# Side-chain swaps in a minibinder against phosphoribosyl-ATP pyrophosphatase

The binder covered a mostly helical surface of phosphoribosyl-ATP pyrophosphatase from Chloroflexota, where a strip of valine, glycine, isoleucine and threonine ran beside a charged border of glutamate, lysine and arginine.

Target sequence: MAEVLDQLFATIESRKTNAPAESYTAKLYAAGENEIVKKIGEEAIEVTVAAKGQGDARVVSEMADLIYHAMVLLAARGIAWSAVEEELARRVK

Starting binder, 66 residues: MSRYERIRERFLEIAKEYGSEYESYAEMYFGVAKELLNKDDGEVTEEDEEEAIEDFKEFIKRLASR

Folding the sequences together gives this model.
């Protein structure tokens, strides 16, 4: 359900200003956009590697990592997750 | 040899130590690294090169451990 994605994005956004100690997401924000974009590129490669022979479970895991880091970029730029959903809805219909 | 070519060759060299299948991952990572640098060849510094190589070493070690 889209509900989990909304909840995840809200958590990611909250880490910009109200993060537990040792929050990975807060560390990404502190490192800056270039680090976030690097992680997106790396996770995209990881998905490709998983698809080439690491099994379906690994594909799911790496895809989740890719989605997560993409959401961090959106949040860092103040872009709502709903903006992506609206764009995808336009392409479906 | 351009600095981008040195970075690419170094990635391939490192990848070969893990196995021939890792060479294609080196090529893919070089594409990412080049886009992140977003510099003309003459603007790429020695520090940029060293940083890219260190990032790739960390990436491929992580990839190989999975």
């Amino acid at each position: 359900m889209a509900e989990v994605l909304d909840q995840l994005f809200a958590t990611i956004e909250s880490r910009k200003t109200n993060a537990p100690a040792e929050s990975y997401t807060a560390k990404l924000y502190a490192a800056g956009e270039n680090e976030i974009v690097k992680k997106i590129g790396e996770e995209a490669i990881e998905v490709t590697v998983a698809a080439k022979g690491q099994g379906d479970a690994r594909v799911v895991s790496e895809m989740a990592d890719l989605i997560y880091h993409a959401m961090v970029l959106l949040a860092a730029r103040g872009i709502a997750w709903s903006a992506v959903e609206e764009e995808l809805a336009r392409r479906v219909k | 040899m351009s600095r981008y070519e040195r970075i690419r060759e170094r990635f391939l060299e490192i990848a070969k130590e893990y196995g021939s299948e890792y060479e294609s991952y080196a090529e893919m990572y070089f594409g990412v690294a080049k886009e992140l640098l977003n510099k003309d060849d003459g603007e790429v510094t020695e520090e940029d090169e060293e940083e890219a190589i260190e990032d790739f070493k960390e990436f491929i070690k992580r990839l190989a451990s999975r």

The structures and binding effects described here were all computed, so they are plausible guesses rather than measurements.

On the target, the strip consisted of V37, G41, I45, T48 and V49, and the border included K38, K39, E42, E46, R58 and E62. The binder met this surface with its second and third helices and its C-terminal residue. Each variant was made from the best design up to that point, called the parent.

## M28L/L36N/L63H/R66F

In the binder's second helix, M28 lay against target I45 and T48, and L36 against target V37 and K38. Binder L63 covered target V49, while the terminal R66 formed salt bridges with target E46 and E62. Together these swaps probably impaired binding. The variant could not be placed reliably on the target. Putting polar groups over both valines may have hurt, but no one swap could be blamed.

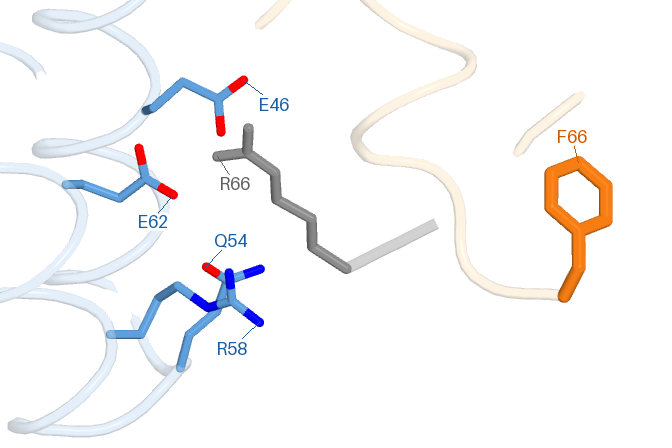
R66F overlaid on the parent's pose, with the old side chain gray, the new one orange, and target E46, Q54, R58 and E62 blue. Only one of the repeated predictions is pictured each time, with dashes for its possible hydrogen bonds; the description keeps to bonds found in a majority of the models.

## Y29F/G31L/K39E/F59I

Binder Y29 hydrogen-bonded to target E42 and rested on E42 and I45, which binder F59 also touched, along with target E46. The binder's G31 and K39 had no regular partners. For this variant, the interface was predicted to bind worse. No dependable arrangement emerged, perhaps because the middle of the interface had lost both a hydroxyl and an aromatic ring.

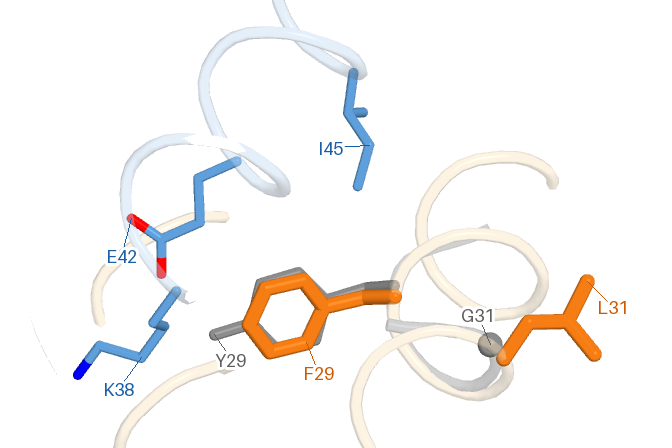
Y29F and G31L overlaid on the parent's pose, with target K38, E42 and I45.

## S24Y/Y25W/L36Q/F59R

Binder S24 only grazed target K52, and Y25 leaned on target V49. L36 covered target V37 and K38, and F59 covered target E42, I45 and E46. As a result of these swaps, predicted affinity was lost. The complex was too uncertain to interpret, though weaker nonpolar packing at binder positions 36 and 59 was one possible cause.

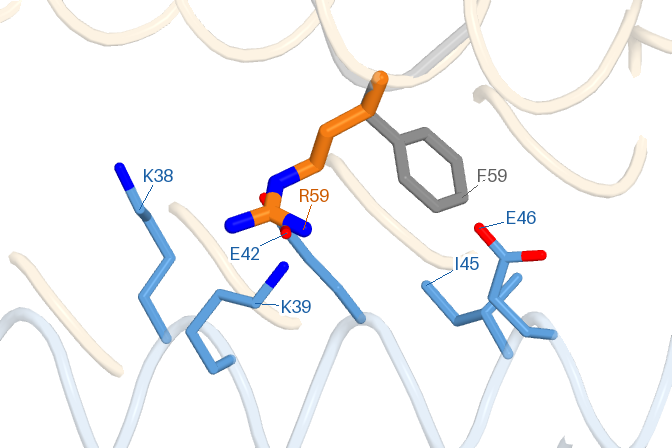
F59R overlaid on the parent's pose, with target K38, K39, E42, I45 and E46.

## Y29K

This swap replaced the tyrosine that lay across target E42 and I45 and hydrogen-bonded to E42. Here Y29K lowered modelled binding, leaving the binder's position unresolved. A lysine might have paired with the glutamate, but its flexible chain apparently could not substitute for a ring that both covered isoleucine and held a hydrogen-bond donor in place.

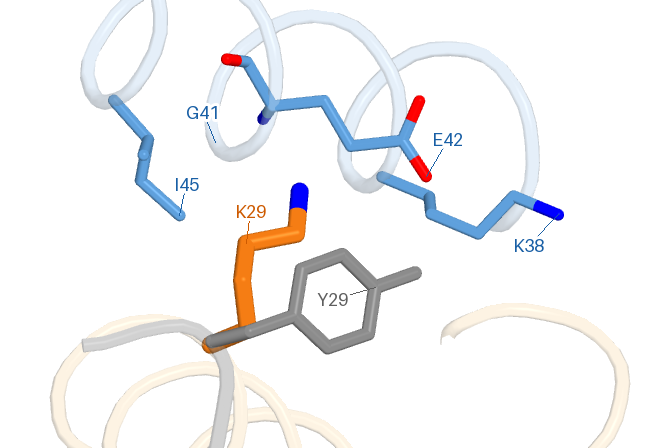
Y29K overlaid on the parent's pose, with target K38, G41, E42 and I45.

## F59R/R66Q

Binder F59 sat against target E42, I45 and E46, and R66 paired with target E46 and E62. F59R/R66Q probably weakened binding, and no trustworthy complex was obtained. Despite the surrounding glutamates, position 59 may have needed a nonpolar face more than a positive charge, although the two swaps were not separated.

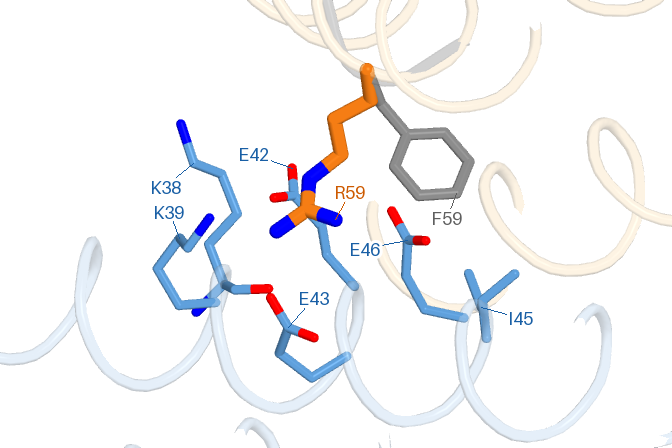
F59R overlaid on the parent's pose, among target residues including E42, I45 and E46.

## Y25P

Y25, near the start of the binder's second helix, rested on target V49. For the Y25P variant, the interface was predicted to bind better, and it became the parent. Proline touched the same valine, so the contacts alone did not explain the gain. Proline is often well tolerated in a helix's first turn, and it may have stiffened the backbone while still offering a compact nonpolar surface.

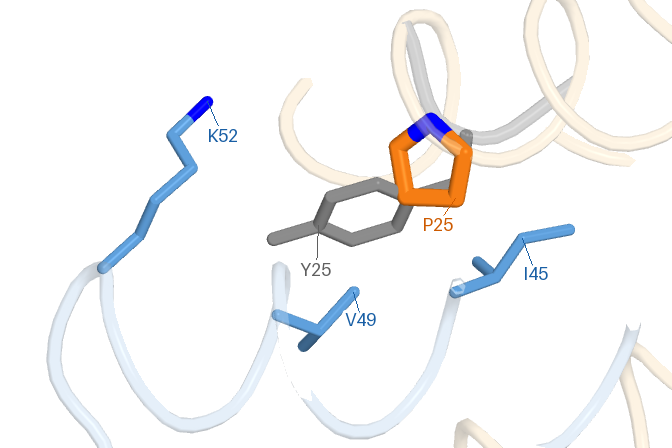
Y25P with target I45, V49 and K52.

## I14V/V32L

I14, in the binder's first helix, made no lasting contact with the target, while V32 in the second sat over target G41. With I14V/V32L, computed affinity was gained, and both swaps were carried forward. L32 kept the contact with target G41 and also reached E42. Glycine leaves room on a helix surface, which the longer leucine plausibly filled better, though a contribution from I14V could not be excluded.

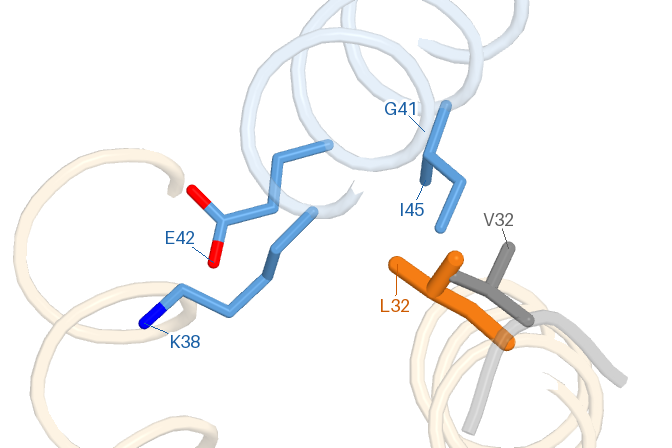
V32L with target K38, G41, E42 and I45.

## F11I/R66Q

Binder F11 lay in the first helix, off the interface. R66 formed salt bridges with target E46 and E62, but also pressed against the similarly charged target R58. Here F11I/R66Q lowered predicted binding sharply.

Q66 hydrogen-bonded to target E46 and made a backbone hydrogen bond with target R58. Farther away, binder Y29 lost its hydrogen bond to target E42, and binder D55 its packing against target K38. Those distant losses suggested that removing F11's ring might have shifted the binder's helices, but F11I was never tried alone.

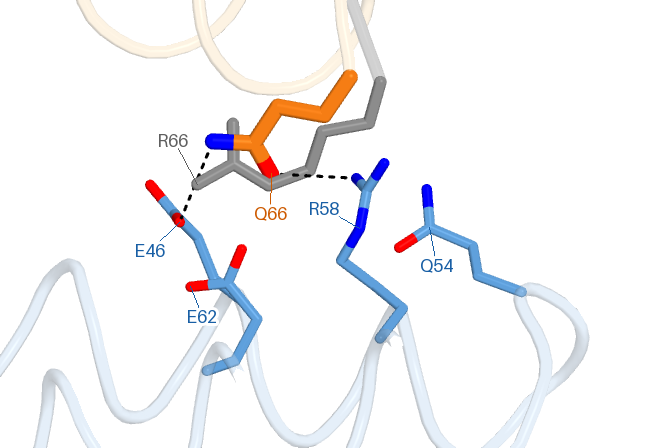
R66Q with target E46, Q54, R58 and E62.

## D40P

D40 sat in the loop between the binder's second and third helices, with no regular target partner. D40P probably made little difference to binding, and the parent was kept. The proline also stayed off the interface, and the loop seemed to accommodate it.

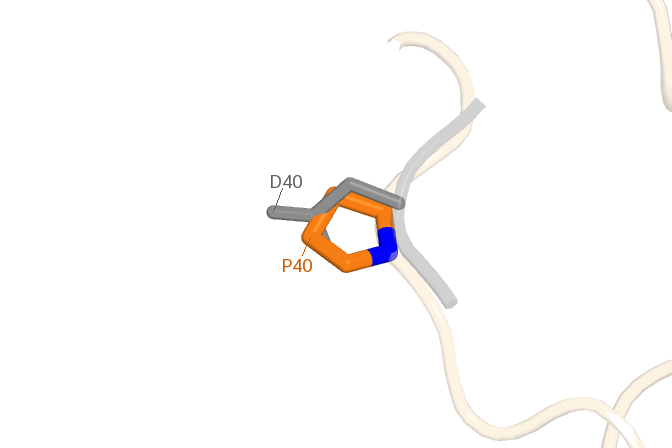
D40P, with no target residue near enough to draw.

## Y29F/F59E

Both binder rings lay against target E42 and I45, with Y29 hydrogen-bonding to E42 and F59 extending to target E46. For this variant, the interface was expected to bind far worse, and no reliable placement was found. Phenylalanine could not supply the hydrogen bond, and a glutamate beside target E42 and E46 would likely have been repelled. Either could have contributed.

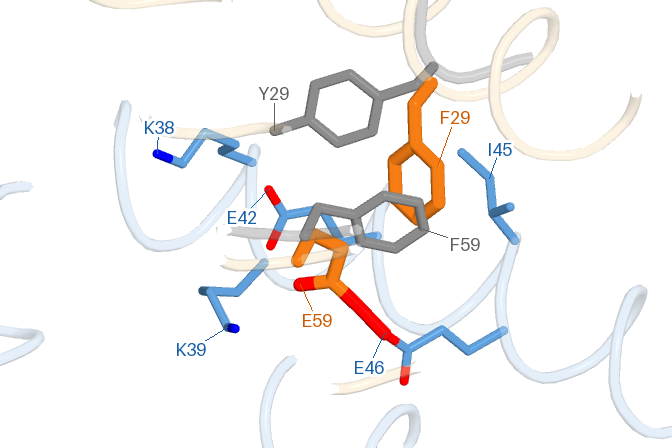
F59E and Y29F with target K38, K39, E42, I45 and E46.

## A33S/K34L/E35V/R66Q

A33, K34 and E35 belonged to the binder's second helix but made no consistent target contact. R66 still bridged target E46 and E62 while lying against target R58. These swaps brought a gain in predicted affinity, and the variant became the parent.

Q66 hydrogen-bonded to both target glutamates and rested against R58, while binder S33, L34 and V35 stayed off the interface. A neutral amide may have satisfied the acids without repelling the arginine. Yet R66Q had also appeared in two variants that fared worse, so its effect may have depended on context, or the helix swaps may have helped indirectly.

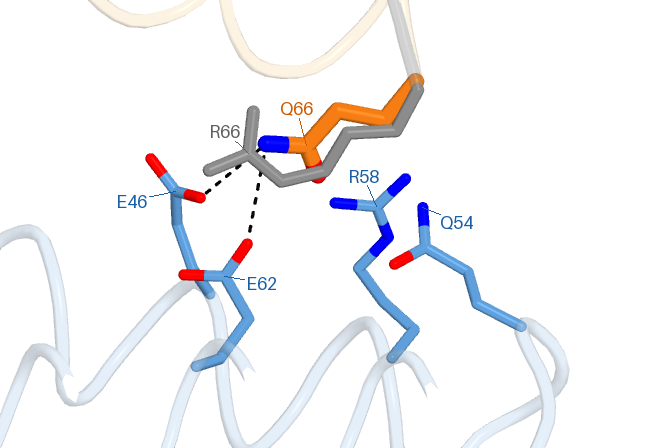
R66Q beside target E46, Q54, R58 and E62.

## I53V/K57R

Neither I53 nor K57, both in the binder's third helix, had a lasting partner on the target. Here I53V/K57R kept modelled binding about steady, and it was not adopted. The new residues gained no contacts and presumably preserved the character of the helix.

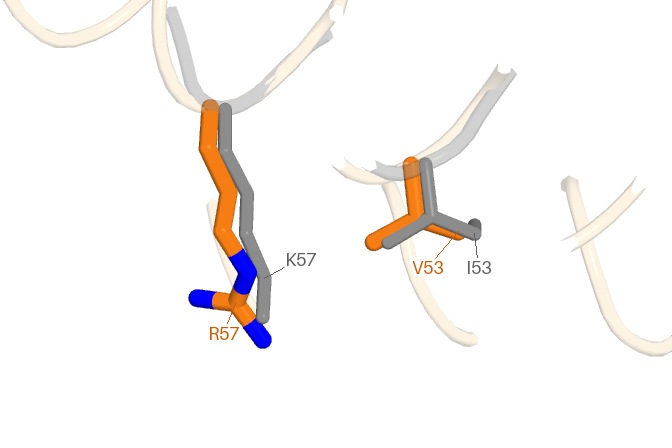
I53V and K57R, with no target residue close enough to show.

## P25V/L32Y/L36E/F59L

Binder P25 touched target V49, and L32 by now touched only target G41. L36 covered target V37 and K38, and F59 covered target E42, I45 and E46. This combination probably impaired binding severely. The docking was too uncertain to read, but tyrosine might have been too bulky over the glycine, and glutamate a poor neighbour for target V37.

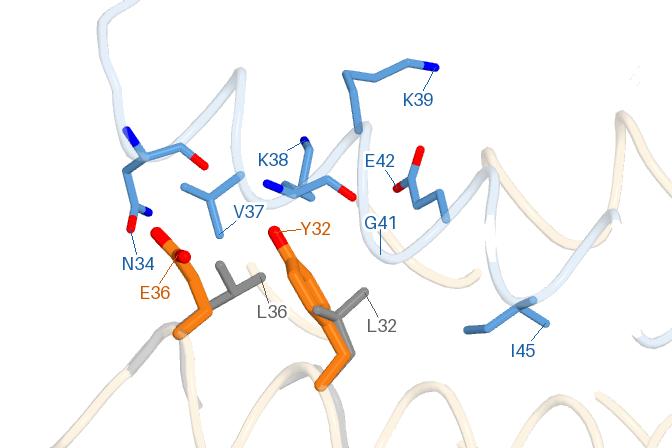
L32Y and L36E overlaid on the parent's pose, among target residues including V37, K38, G41 and E42.

## K16R/D40P

K16 in the binder's first helix and D40 in its loop both lay outside the interface. For K16R/D40P, the interface was predicted to bind much as before, so the parent stayed. Neither replacement engaged the target, which likely explained the indifference.

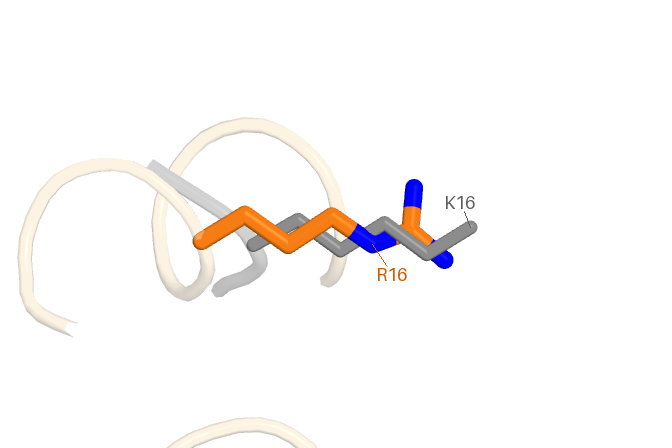
K16R, with no target residue within drawing distance.

## L32M/F59Y

Binder L32 covered target G41, and F59 lay across target E42, I45 and E46. As a result of L32M/F59Y, a great deal of computed affinity was lost. Although both swaps looked conservative, the binder had no well-defined position. The added hydroxyl may not have fitted, or methionine may have been too flexible to seat well over the glycine.

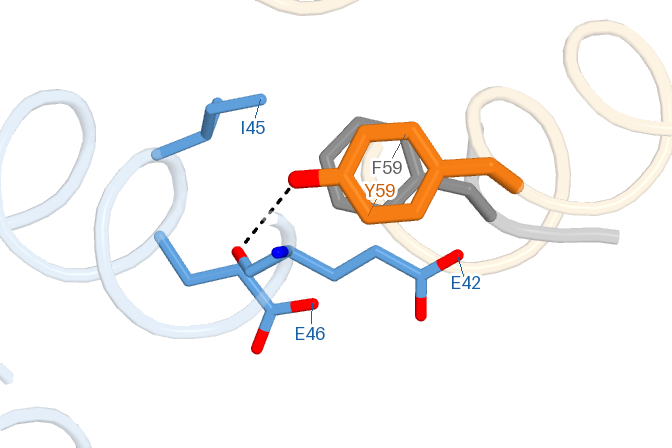
F59Y with target E42, I45 and E46.

## L36Q

L36, late in the binder's second helix, rested against target V37 and K38. Here L36Q greatly lowered predicted binding. Glutamine still touched target K38 but no longer V37. Because the swap came alone and changed polarity more than size, it suggested that nonpolar packing at this end of the strip mattered considerably.

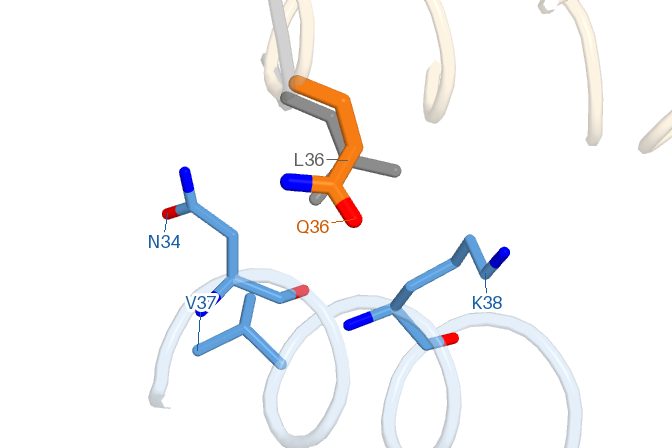
L36Q with target N34, V37 and K38.

## L36A/F59L/R62W/Q66R

Binder L36 covered target V37 and K38, and F59 covered target E42, I45 and E46. R62 formed salt bridges with target E42 and E46, and Q66 hydrogen-bonded to target E46 and E62. These swaps probably damaged binding badly, and they yielded no credible complex. Shrinking two nonpolar side chains while removing R62's charge offered several possible causes that could not be told apart.

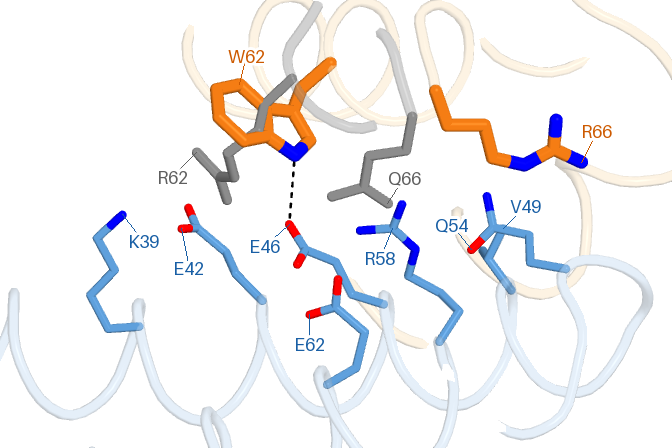
Q66R and R62W overlaid on the parent's pose, among target residues including E42, E46, R58 and E62.

## I53V

This swap shortened binder I53, which had no consistent target contact. For the I53V variant, the modelled interface bound about the same, and the parent was retained. Valine likewise stayed off the target, and the missing carbon seemed dispensable.

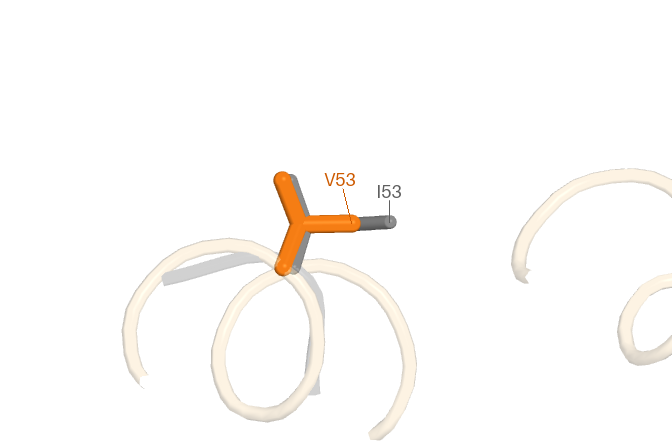
I53V, with no target residue near enough to show.

## K16R

Binder K16, outside the interface, was swapped on its own. With K16R, predicted affinity was neither appreciably gained nor lost, and the swap was not kept. Arginine found no target partner either, and presumably just maintained the same charge.

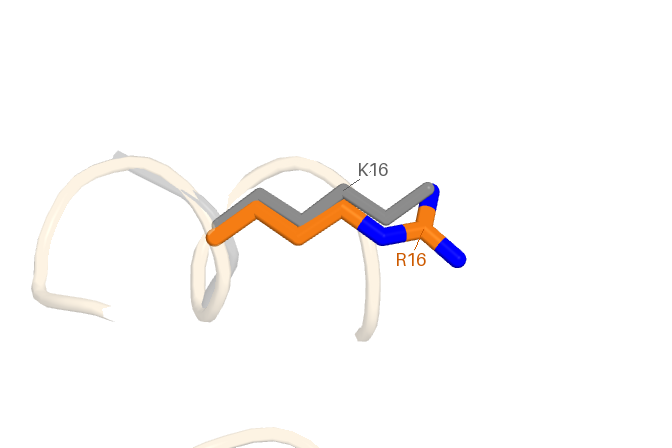
K16R, with no target residue close enough to draw.

## The resulting design

The best design carried I14V/Y25P/V32L/A33S/K34L/E35V/R66Q. It was predicted to bind far better than the starting binder, and its interface was modelled with confidence.

Final sequence: MSRYERIRERFLEVAKEYGSEYESPAEMYFGLSLVLLNKDDGEVTEEDEEEAIEDFKEFIKRLASQ

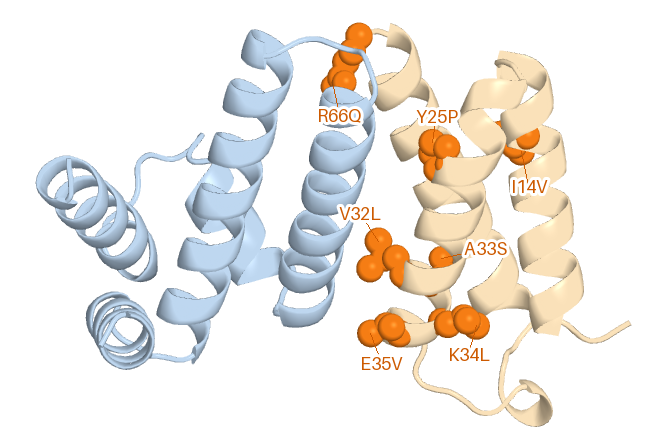
The whole final complex, with the target pale blue, the binder pale orange, and side chains that differ from the start as orange spheres.

## What this target wanted from a binder

The predictions favored well-fitted nonpolar cover along the target's strip. That meant leucine at binder position 36 over target V37, leucine at 32 over target G41, and proline rather than tyrosine at 25 beside target V49. Binder M28 and L63 completed the cover, though neither was tested alone. At the centre they favored aromatic rings against target E42 and I45, namely a hydrogen-bonding tyrosine at binder position 29 and phenylalanine at 59. Every variant that replaced F59 fared worse, although each also carried other swaps.

Along the charged border, the favored design paired binder D55 with target K38, and binder R62 with target E42 and E46. At binder position 66, where target E46 and E62 adjoined R58, it had a neutral glutamine, whose own contribution was never isolated.

Conservative swaps away from the interface at binder positions 16, 53 and 57, and proline at 40, changed little. The predictions argued most directly against a polar residue at 36 and lysine at 29, and more tentatively against disturbing F11 or putting methionine or tyrosine at 32. Even next to the target's glutamates, they favored keeping the aromatic rings over trading them for positive charge.